# Edits to a minibinder against a glycosyl transferase family 1 protein

The target was a glycosyl transferase family 1 domain-containing protein from Candidatus Collierbacteria, and the sequence used may represent one domain of it.

Target sequence: MKYILFVGTVQPRKNLVALIDAFSRTKIEKLIIVGGIGWMAQEVLRAPSRFGVQEKVIFTGRVSDLELEKLYNGALMYVQPSLTEGFGLPVLEAMQMGVPVISSDGGALSEVVGKAGTIIKLGDGFVERLARAMERVVSDKKLQNNSISMGYERVKEFTWEKTARETLSTLVG

Starting minibinder sequence: MREERLKEFYDDVVEVAKTQPDPKQFLKSMISVRKEDLEEAKKNGGKPEVIEELKAQIEYLEKLLEEV

Co-folded model of the target and the binder:
């Protein structure tokens, strides 16, 4: 099964209505949304029917770490369309698992992704740009392989930088 | 008024559950998140209207789970 993956609590700032809208404009078979479904998520729950993709969008809820690893492993791409994020851990997890990443530029996401994925600017036209990026990632094997390779390197760079900062902070403290 | 919002919630959930590979797991996950949010709201002095909405949604979800 070929699918797009998102991981995180389903809530308004995750911008999932836009993700489902963009997905509906592609020929990709499934969108899998992993995470707890917050009580303010009604518009997200309505979006698959609204855009005519109710048979293609799967809301798993929370899953075990083992099941989550399997979902990353089988994903065509990981998409983080959030309006803002503090850290974006699922993006790094996708990169570590060799999954191409498409992300918005919300909050810290541009910094986390760096050159290792496709960054889509928020604002007017976001849904169309996101849909085009999804289709390009599906159809362009060179892009996929390059993103996967740079993702592995980005994870190393990020964890090394964090380790160095934590070590320095401890010595100064 | 509140009944209309809860019916819309129920209808939305039913429509999504129909298309999920494991409807019971989908419903259990929705219940679990809301129970956690409810306990958090009770502990931290959450707004009464939020607490009542969570309780009502949990009740509807649990009834729907029994039917699936």
């Amino acid at each position: 099964m070929k699918y797009i993956l998102f991981v995180g609590t389903v809530q308004p700032r995750k911008n999932l209505v836009a993700l489902i809208d963009a997905f509906s404009r592609t020929k990709i078979e499934k969108l899998i949304i992993v995470g707890g479904i917050g009580w303010m998520a009604q518009e997200v729950l309505r979006a698959p029917s609204r855009f005519g993709v109710q048979e293609k969008v799967i809301f798993t809820g929370r899953v075990s770490d083992l099941e989550l690893e399997k979902l990353y492993n089988g994903a065509l791409m990981y998409v983080q369309p959030s309006l803002t994020e503090g850290f974006g851990l699922p993006v790094l997890e996708a990169m570590q698992m060799g999954v191409p990443v498409i992300s918005s530029d919300g909050g810290a996401l541009s910094e986390v992704v760096g050159k290792a994925g496709t960054i889509i600017k928020l604002g007017d036209g976001f849904v169309e740009r996101l849909a085009r990026a999804m289709e390009r990632v599906v159809s362009d094997k060179k892009l996929q392989n390059n993103s996967i390779s740079m993702g592995y390197e980005r994870v190393k760079e990020f964890t090394w930088e964090k380790t160095a900062r934590e070590t320095l902070s401890t010595l100064v403290g | 008024m509140r009944e209309e919002r809860l019916k819309e919630f129920y209808d939305d959930v039913v429509e999504v559950a129909k298309t999920q590979p494991d409807p019971k797991q989908f419903l259990k996950s929705m219940i679990s998140v809301r129970k956690e949010d409810l306990e958090e709201a009770k502990k931290n002095g959450g707004k009464p209207e939020v607490i009542e909405e969570l309780k009502a949604q949990i009740e509807y979800l649990e009834k729907l789970l029994e039917e699936v």

All structures and binding effects described here were computed, and none should be taken as an experimental measurement.

## Trial 1: Q25R

The first edit replaced Q25 in the binder's second helix, which only grazed target T60 and R62, with arginine. This was predicted to stabilize the complex. R25 formed a salt bridge with target E67, probably because its longer, positively charged side chain could reach a carboxylate that glutamine had left unused. The variant became the working design, meaning the best so far and the basis for further edits.

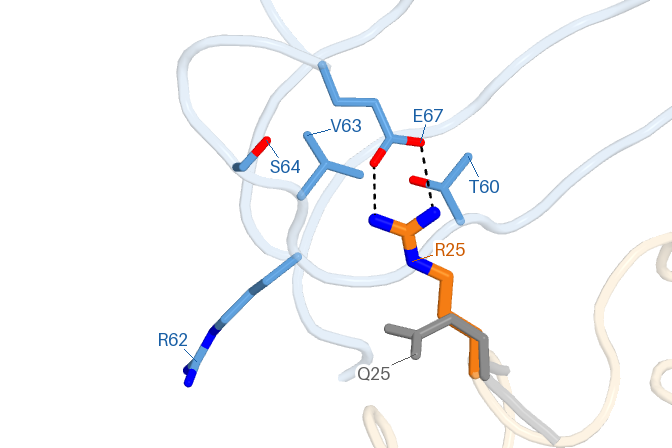
Q25R is shown with target T60, R62, V63, S64 and E67, with the old side chain in gray, the new one in orange and target residues in blue. Only one of the repeated predictions is pictured each time, with dashes for its possible hydrogen bonds; the text goes by what most predictions agree on, which may be fewer bonds.

## Trial 2: L54I

Binder L54, in the third helix, lay against target W39 and was changed to isoleucine. The edit was predicted to be very harmful and was dropped. I54 still touched W39, so the contacts did not explain the loss. Isoleucine branches closer to the backbone than leucine and may have fitted poorly among the surrounding side chains.

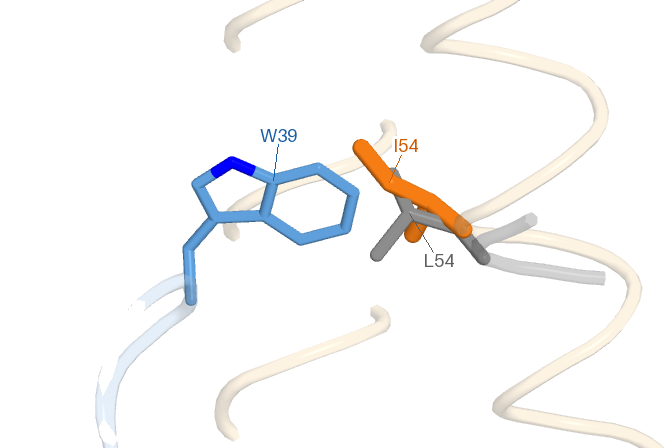
Binder edit L54I is shown beside target W39.

## Trial 3: R34M

In the second helix, binder R34 hydrogen-bonded to the backbone of target I37 and G38 and rested against W39. Substituting methionine was predicted to destabilize the complex, and the working design kept R34.

M34 made nonpolar contact with target G38 and W39 but could not supply arginine's hydrogen bonds. Binder S29 gained a hydrogen bond to the backbone of target R62, while binder F26 lost contact with target L45 and binder E53 with W39. In this setting, the new interactions apparently did not repay those given up.

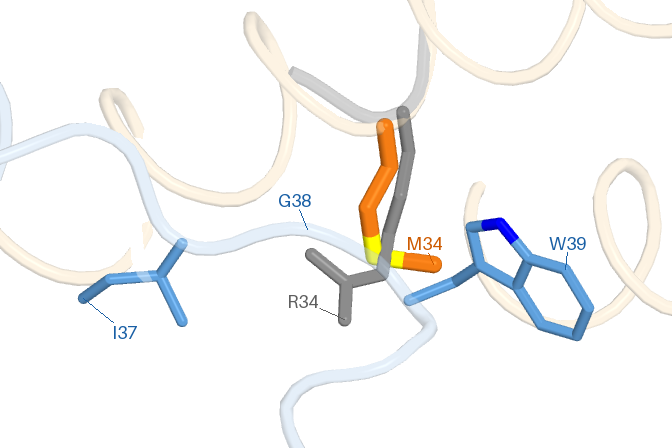
R34M is shown with target I37, G38 and W39.

## Trial 4: T19L and L54I

T19L was combined with L54I. Binder T19, in the first helix, hydrogen-bonded to the backbone of target Q54 and touched Q54 and E55, while binder L54 contacted target W39. The pair was predicted to be strongly destabilizing and was discarded. No reliable binding arrangement emerged, so new contacts could not be assigned. L54I had been costly alone and might have accounted for the result, leaving the effect of T19L unknown.

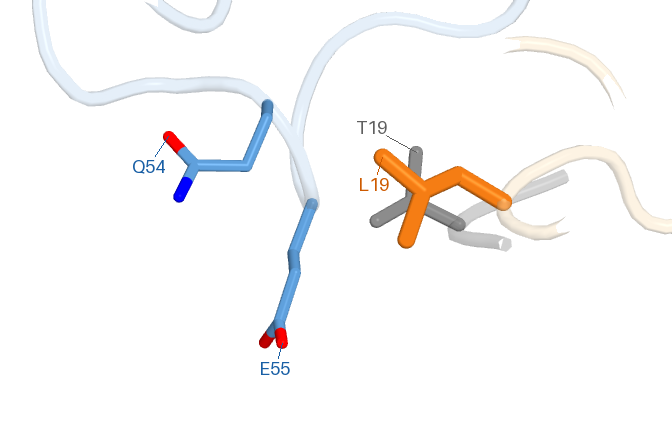
The T19L edit is shown near target Q54 and E55.

## Trial 5: T19L and M30Y

This trial paired T19L, at the threonine contacting target Q54 and E55, with M30Y, at a second-helix methionine lying against target I37. Together they were predicted to be very harmful, and neither was retained.

L19 touched only Q54, without the hydrogen bond, while Y30 reached target L45 as well as I37. Binder S29 gained a hydrogen bond to the backbone of target R62. However, binder Q20 lost its bond to the backbone of target V57, and binder F26 and V50 lost contact with target L45 and W39, respectively. The bulky ring may have disturbed its neighbors, but the two edits could not be separated.

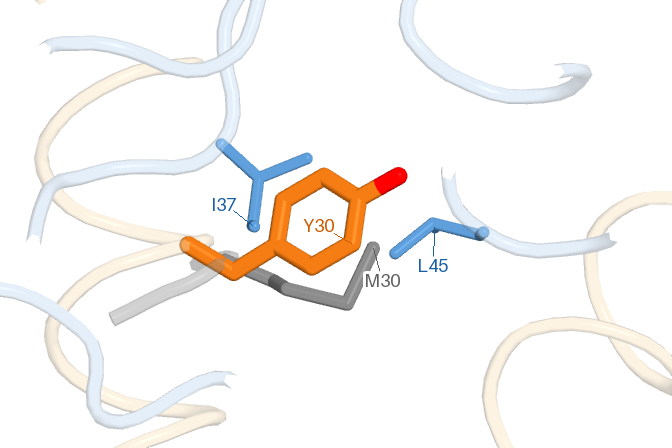
M30Y is shown with target I37 and L45.

## Trial 6: D22N and M30Y

Binder D22, a loop residue with no persistent target contact, became asparagine, and binder M30, next to target I37, became tyrosine. A large destabilization was predicted, so the working design was unchanged. The modelled placement of the binder was too uncertain to interpret. M30Y was common to this trial and the last, which suggested a poor fit in this background, although removing the charge of D22 could also have mattered.

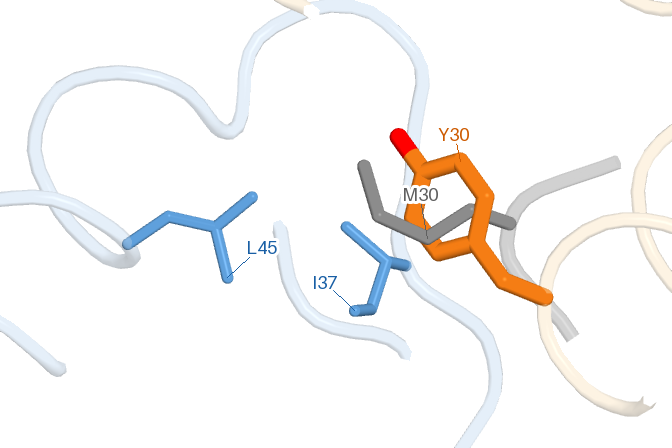
Target I37 and L45 are drawn around the M30Y edit.

## Trial 7: Q20R

Binder Q20, in the loop after the first helix, hydrogen-bonded to the backbone of target V57 and F59 and lay against I58 and F59. Changing it to arginine was predicted to be highly harmful, and the edit was rejected. The variant had no dependable docked structure. A glutamine amide can both donate and accept hydrogen bonds along an exposed strand edge, whereas arginine's longer side chain only donates, and this mismatch was a plausible cause.

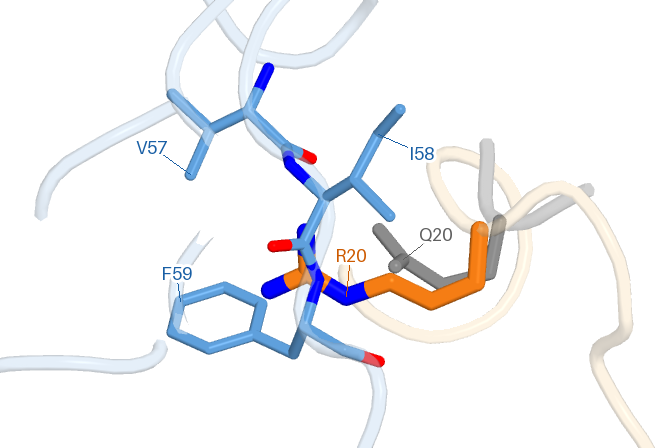
The Q20R variant is laid onto the earlier design's pose, beside target V57, I58 and F59.

## Trial 8: T19L and Y60I

T19L, at the position contacting target Q54 and E55, was tested with Y60I, at a third-helix tyrosine that made no lasting target contact. The combination was predicted to be helpful, and both edits entered the working design alongside R25.

L19 rested against target Q54 without a hydrogen bond, and I60 remained out of steady contact. Binder S29 gained a hydrogen bond to the backbone of target R62, while binder Q20 lost its bond to target V57. These exchanges offered no clear explanation. Leucine's preference for helices or altered packing within the binder might have contributed, but neither edit could be credited individually.

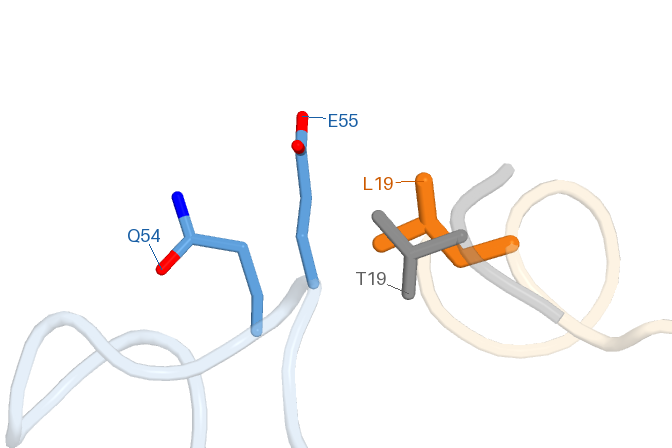
T19L is shown with target Q54 and E55.

## Trial 9: S32E and L54I

Binder S32, in the second helix, only brushed target R62 and was changed to glutamate, while binder L54, against target W39, became isoleucine. This variant was predicted to destabilize the complex severely and was not kept.

E32 formed a salt bridge with R62, and I54 stayed against W39. Binder V33 gained contact with target I37 and binder D37 hydrogen-bonded to the W39 backbone, while binder E53 lost contact with W39. Given trial 2, L54I seemed the likelier source of the penalty.

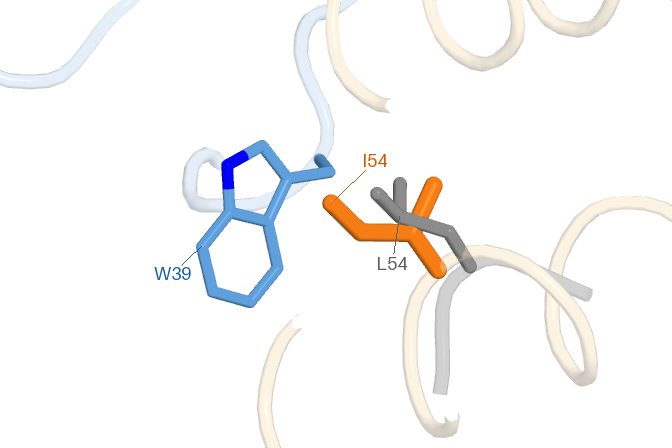
The L54I edit is shown next to target W39.

## Trial 10: L54I

L54I was tested alone again, at the leucine contacting target W39, now in a working design carrying L19 and I60. Once more it was predicted to be very harmful and was set aside. I54 still met W39, and new contacts appeared between binder S32 and target R62, binder V33 and target I37, and binder D37 and the W39 backbone. These gains did not explain the outcome, but the result indicated that L54I could cause a loss like that of trial 9 without S32E.

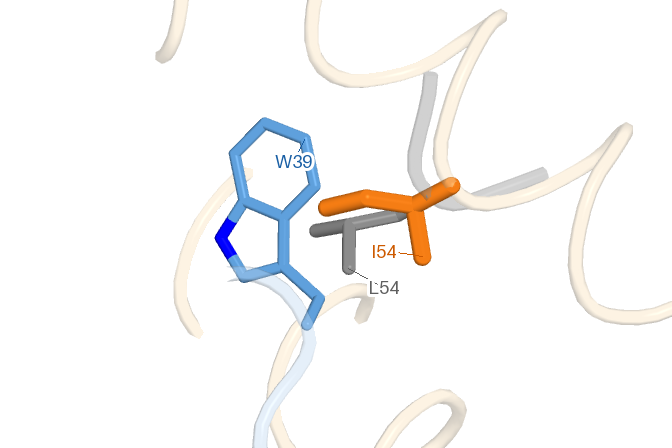
Target W39 is drawn with binder edit L54I.

## Trial 11: R34M and L54I

R34M and L54I were made together. Both original binder residues touched target W39, and R34 also hydrogen-bonded to the backbone of target I37 and G38. The pair was predicted to be harmless but offered no advantage, so it was not carried forward.

M34 and I54 both contacted W39, the arginine's hydrogen bonds were gone, and binder S32, V33 and D37 gained the same contacts as in trial 10. Since R34M was the only difference from that variant, it evidently offset the predicted cost of L54I. Flexible methionine may have accommodated the branched isoleucine around W39 better than arginine did.

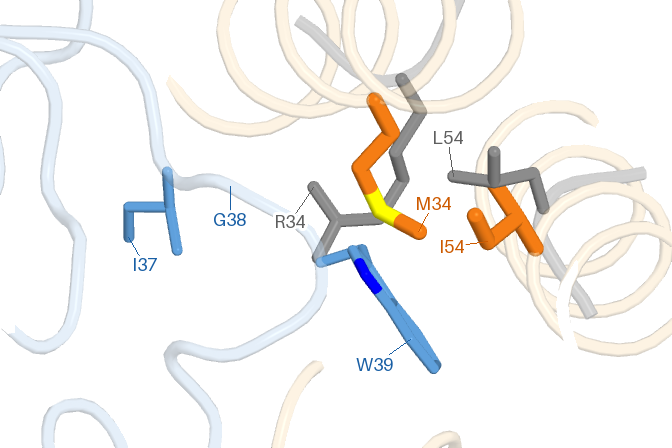
R34M and L54I are shown with target I37, G38 and W39.

## Trial 12: M30Y and R34M

These edits lay one turn apart on the binder's second helix, where M30 touched target I37 and R34 engaged target I37, G38 and W39. The pair was predicted to stabilize the complex, and both joined the working design.

Y30 contacted target I37 and L45, and M34 lay against G38 and W39. Binder V33 gained contact with I37 and G38, and binder S32 hydrogen-bonded to target R62. Binder R25 lost contact with target V63, and binder F26 with L45. The three second-helix residues Y30, V33 and M34 thus formed a largely nonpolar surface over the target loop. Tyrosine had previously fared badly beside R34, so methionine may have made room for its ring. That remained an inference, because neither edit was tested alone in this background.

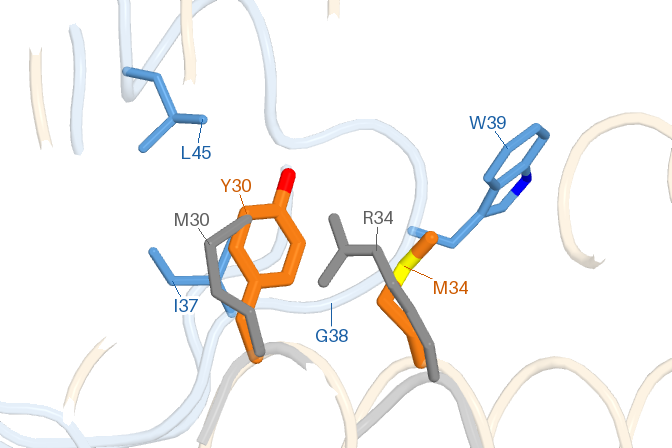
R34M and M30Y are shown with target I37, G38, W39 and L45.

## Trial 13: S32E and V50T

Binder S32, now hydrogen-bonded to target R62, was changed to glutamate, and binder V50, a third-helix residue against target W39, to threonine. The edits were predicted to be harmless, with no gain, and were not adopted. E32 formed a salt bridge with R62, and T50, similar in shape to valine, kept the W39 contact. Binder E36 already paired with R62, so another acid may have added little.

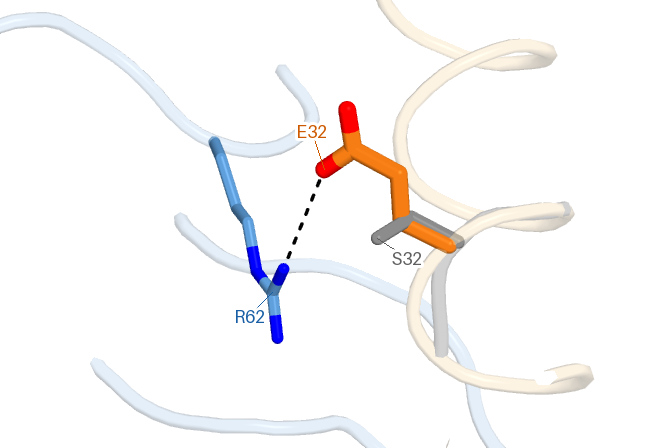
S32E is shown beside target R62.

## Trial 14: S32E and L54I

The pair from trial 9 was applied to the current working design, in which binder S32 hydrogen-bonded to target R62 and binder L54 touched target W39. Predicted stability was essentially unchanged, and the working design stood. E32 made its salt bridge and I54 stayed against W39, although binder M34 lost contact with target G38. As in trial 11, isoleucine was tolerated when M34 was present, supporting the inference that positions 34 and 54 were coupled.

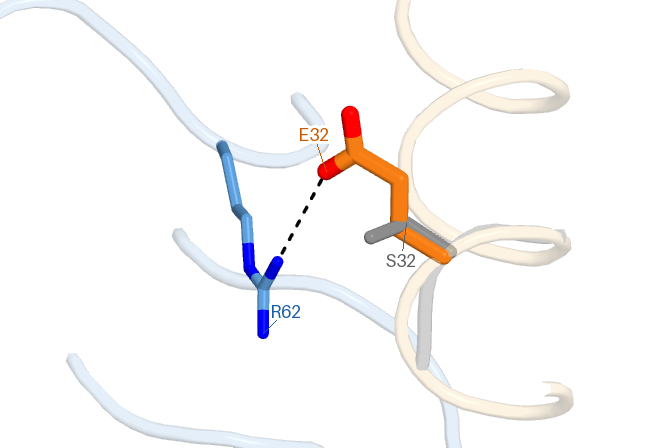
Target R62 is drawn with the S32E edit.

## Trial 15: D11A and V50T

Binder D11, a first-helix residue without a stable target contact, became alanine, and binder V50, against target W39, became threonine. This combination was predicted to be harmless, though no better, and was not retained. A11 likewise made no steady contact and T50 still touched W39, so the preserved interactions probably accounted for the neutral result.

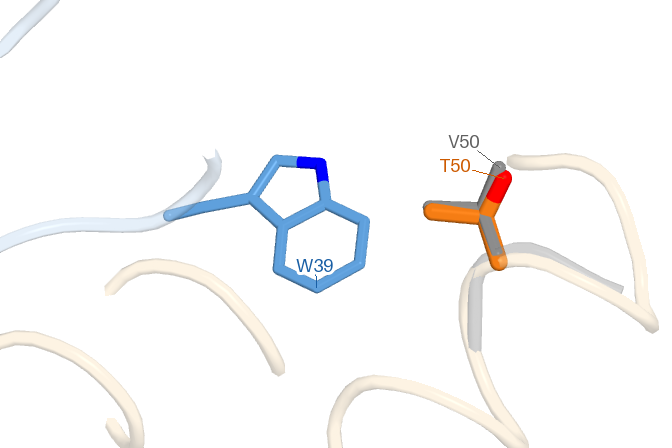
V50T is shown beside target W39.

## Final design

The best design overall came from trial 12 and carried T19L, Q25R, M30Y, R34M and Y60I. It was predicted to form a much more stable complex than the starting design, with a confidently modelled interface.

Final sequence: MREERLKEFYDDVVEVAKLQPDPKRFLKSYISVMKEDLEEAKKNGGKPEVIEELKAQIEILEKLLEEV

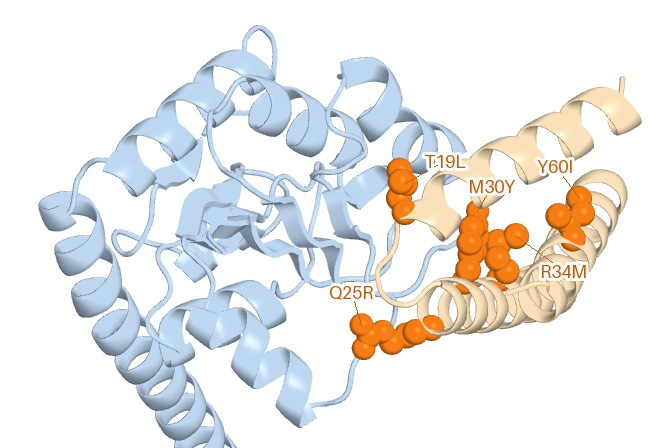
The whole final complex is shown with the target in pale blue, the binder in pale orange and side chains that differ from the start as orange spheres.

## What the target wants from a binder

The predictions favored largely nonpolar coverage of the target's G36–W39 loop and nearby L45 and F59. Binder F26, Y30, V33 and M34 covered the loop, V16 and Y30 met L45, and V16 and F26 met F59. Target W39 was further enclosed by binder V50, E53, L54 and Q57, with D37 bonding to its backbone. Leucine was the safer choice at binder position 54, while position 50 tolerated threonine.

Around this patch, the models favored matched polar partners: glutamine at binder position 20 for the backbone of target F59, and arginine at position 25 for target E67. Binder E8 and D12 paired with target R46, and E36 with target R62, although these positions were never varied. Small hydroxyl side chains at binder positions 29 and 32 also engaged R62, and glutamate at 32 brought no evident gain.

The predictions argued against arginine at binder position 20 and against I54 or Y30 while R34 remained. M34 was unfavorable when first tried alone and was adopted only with Y30, so the side chains around target I37 and W39 were best judged in combination. Added contacts alone did not ensure a better predicted complex.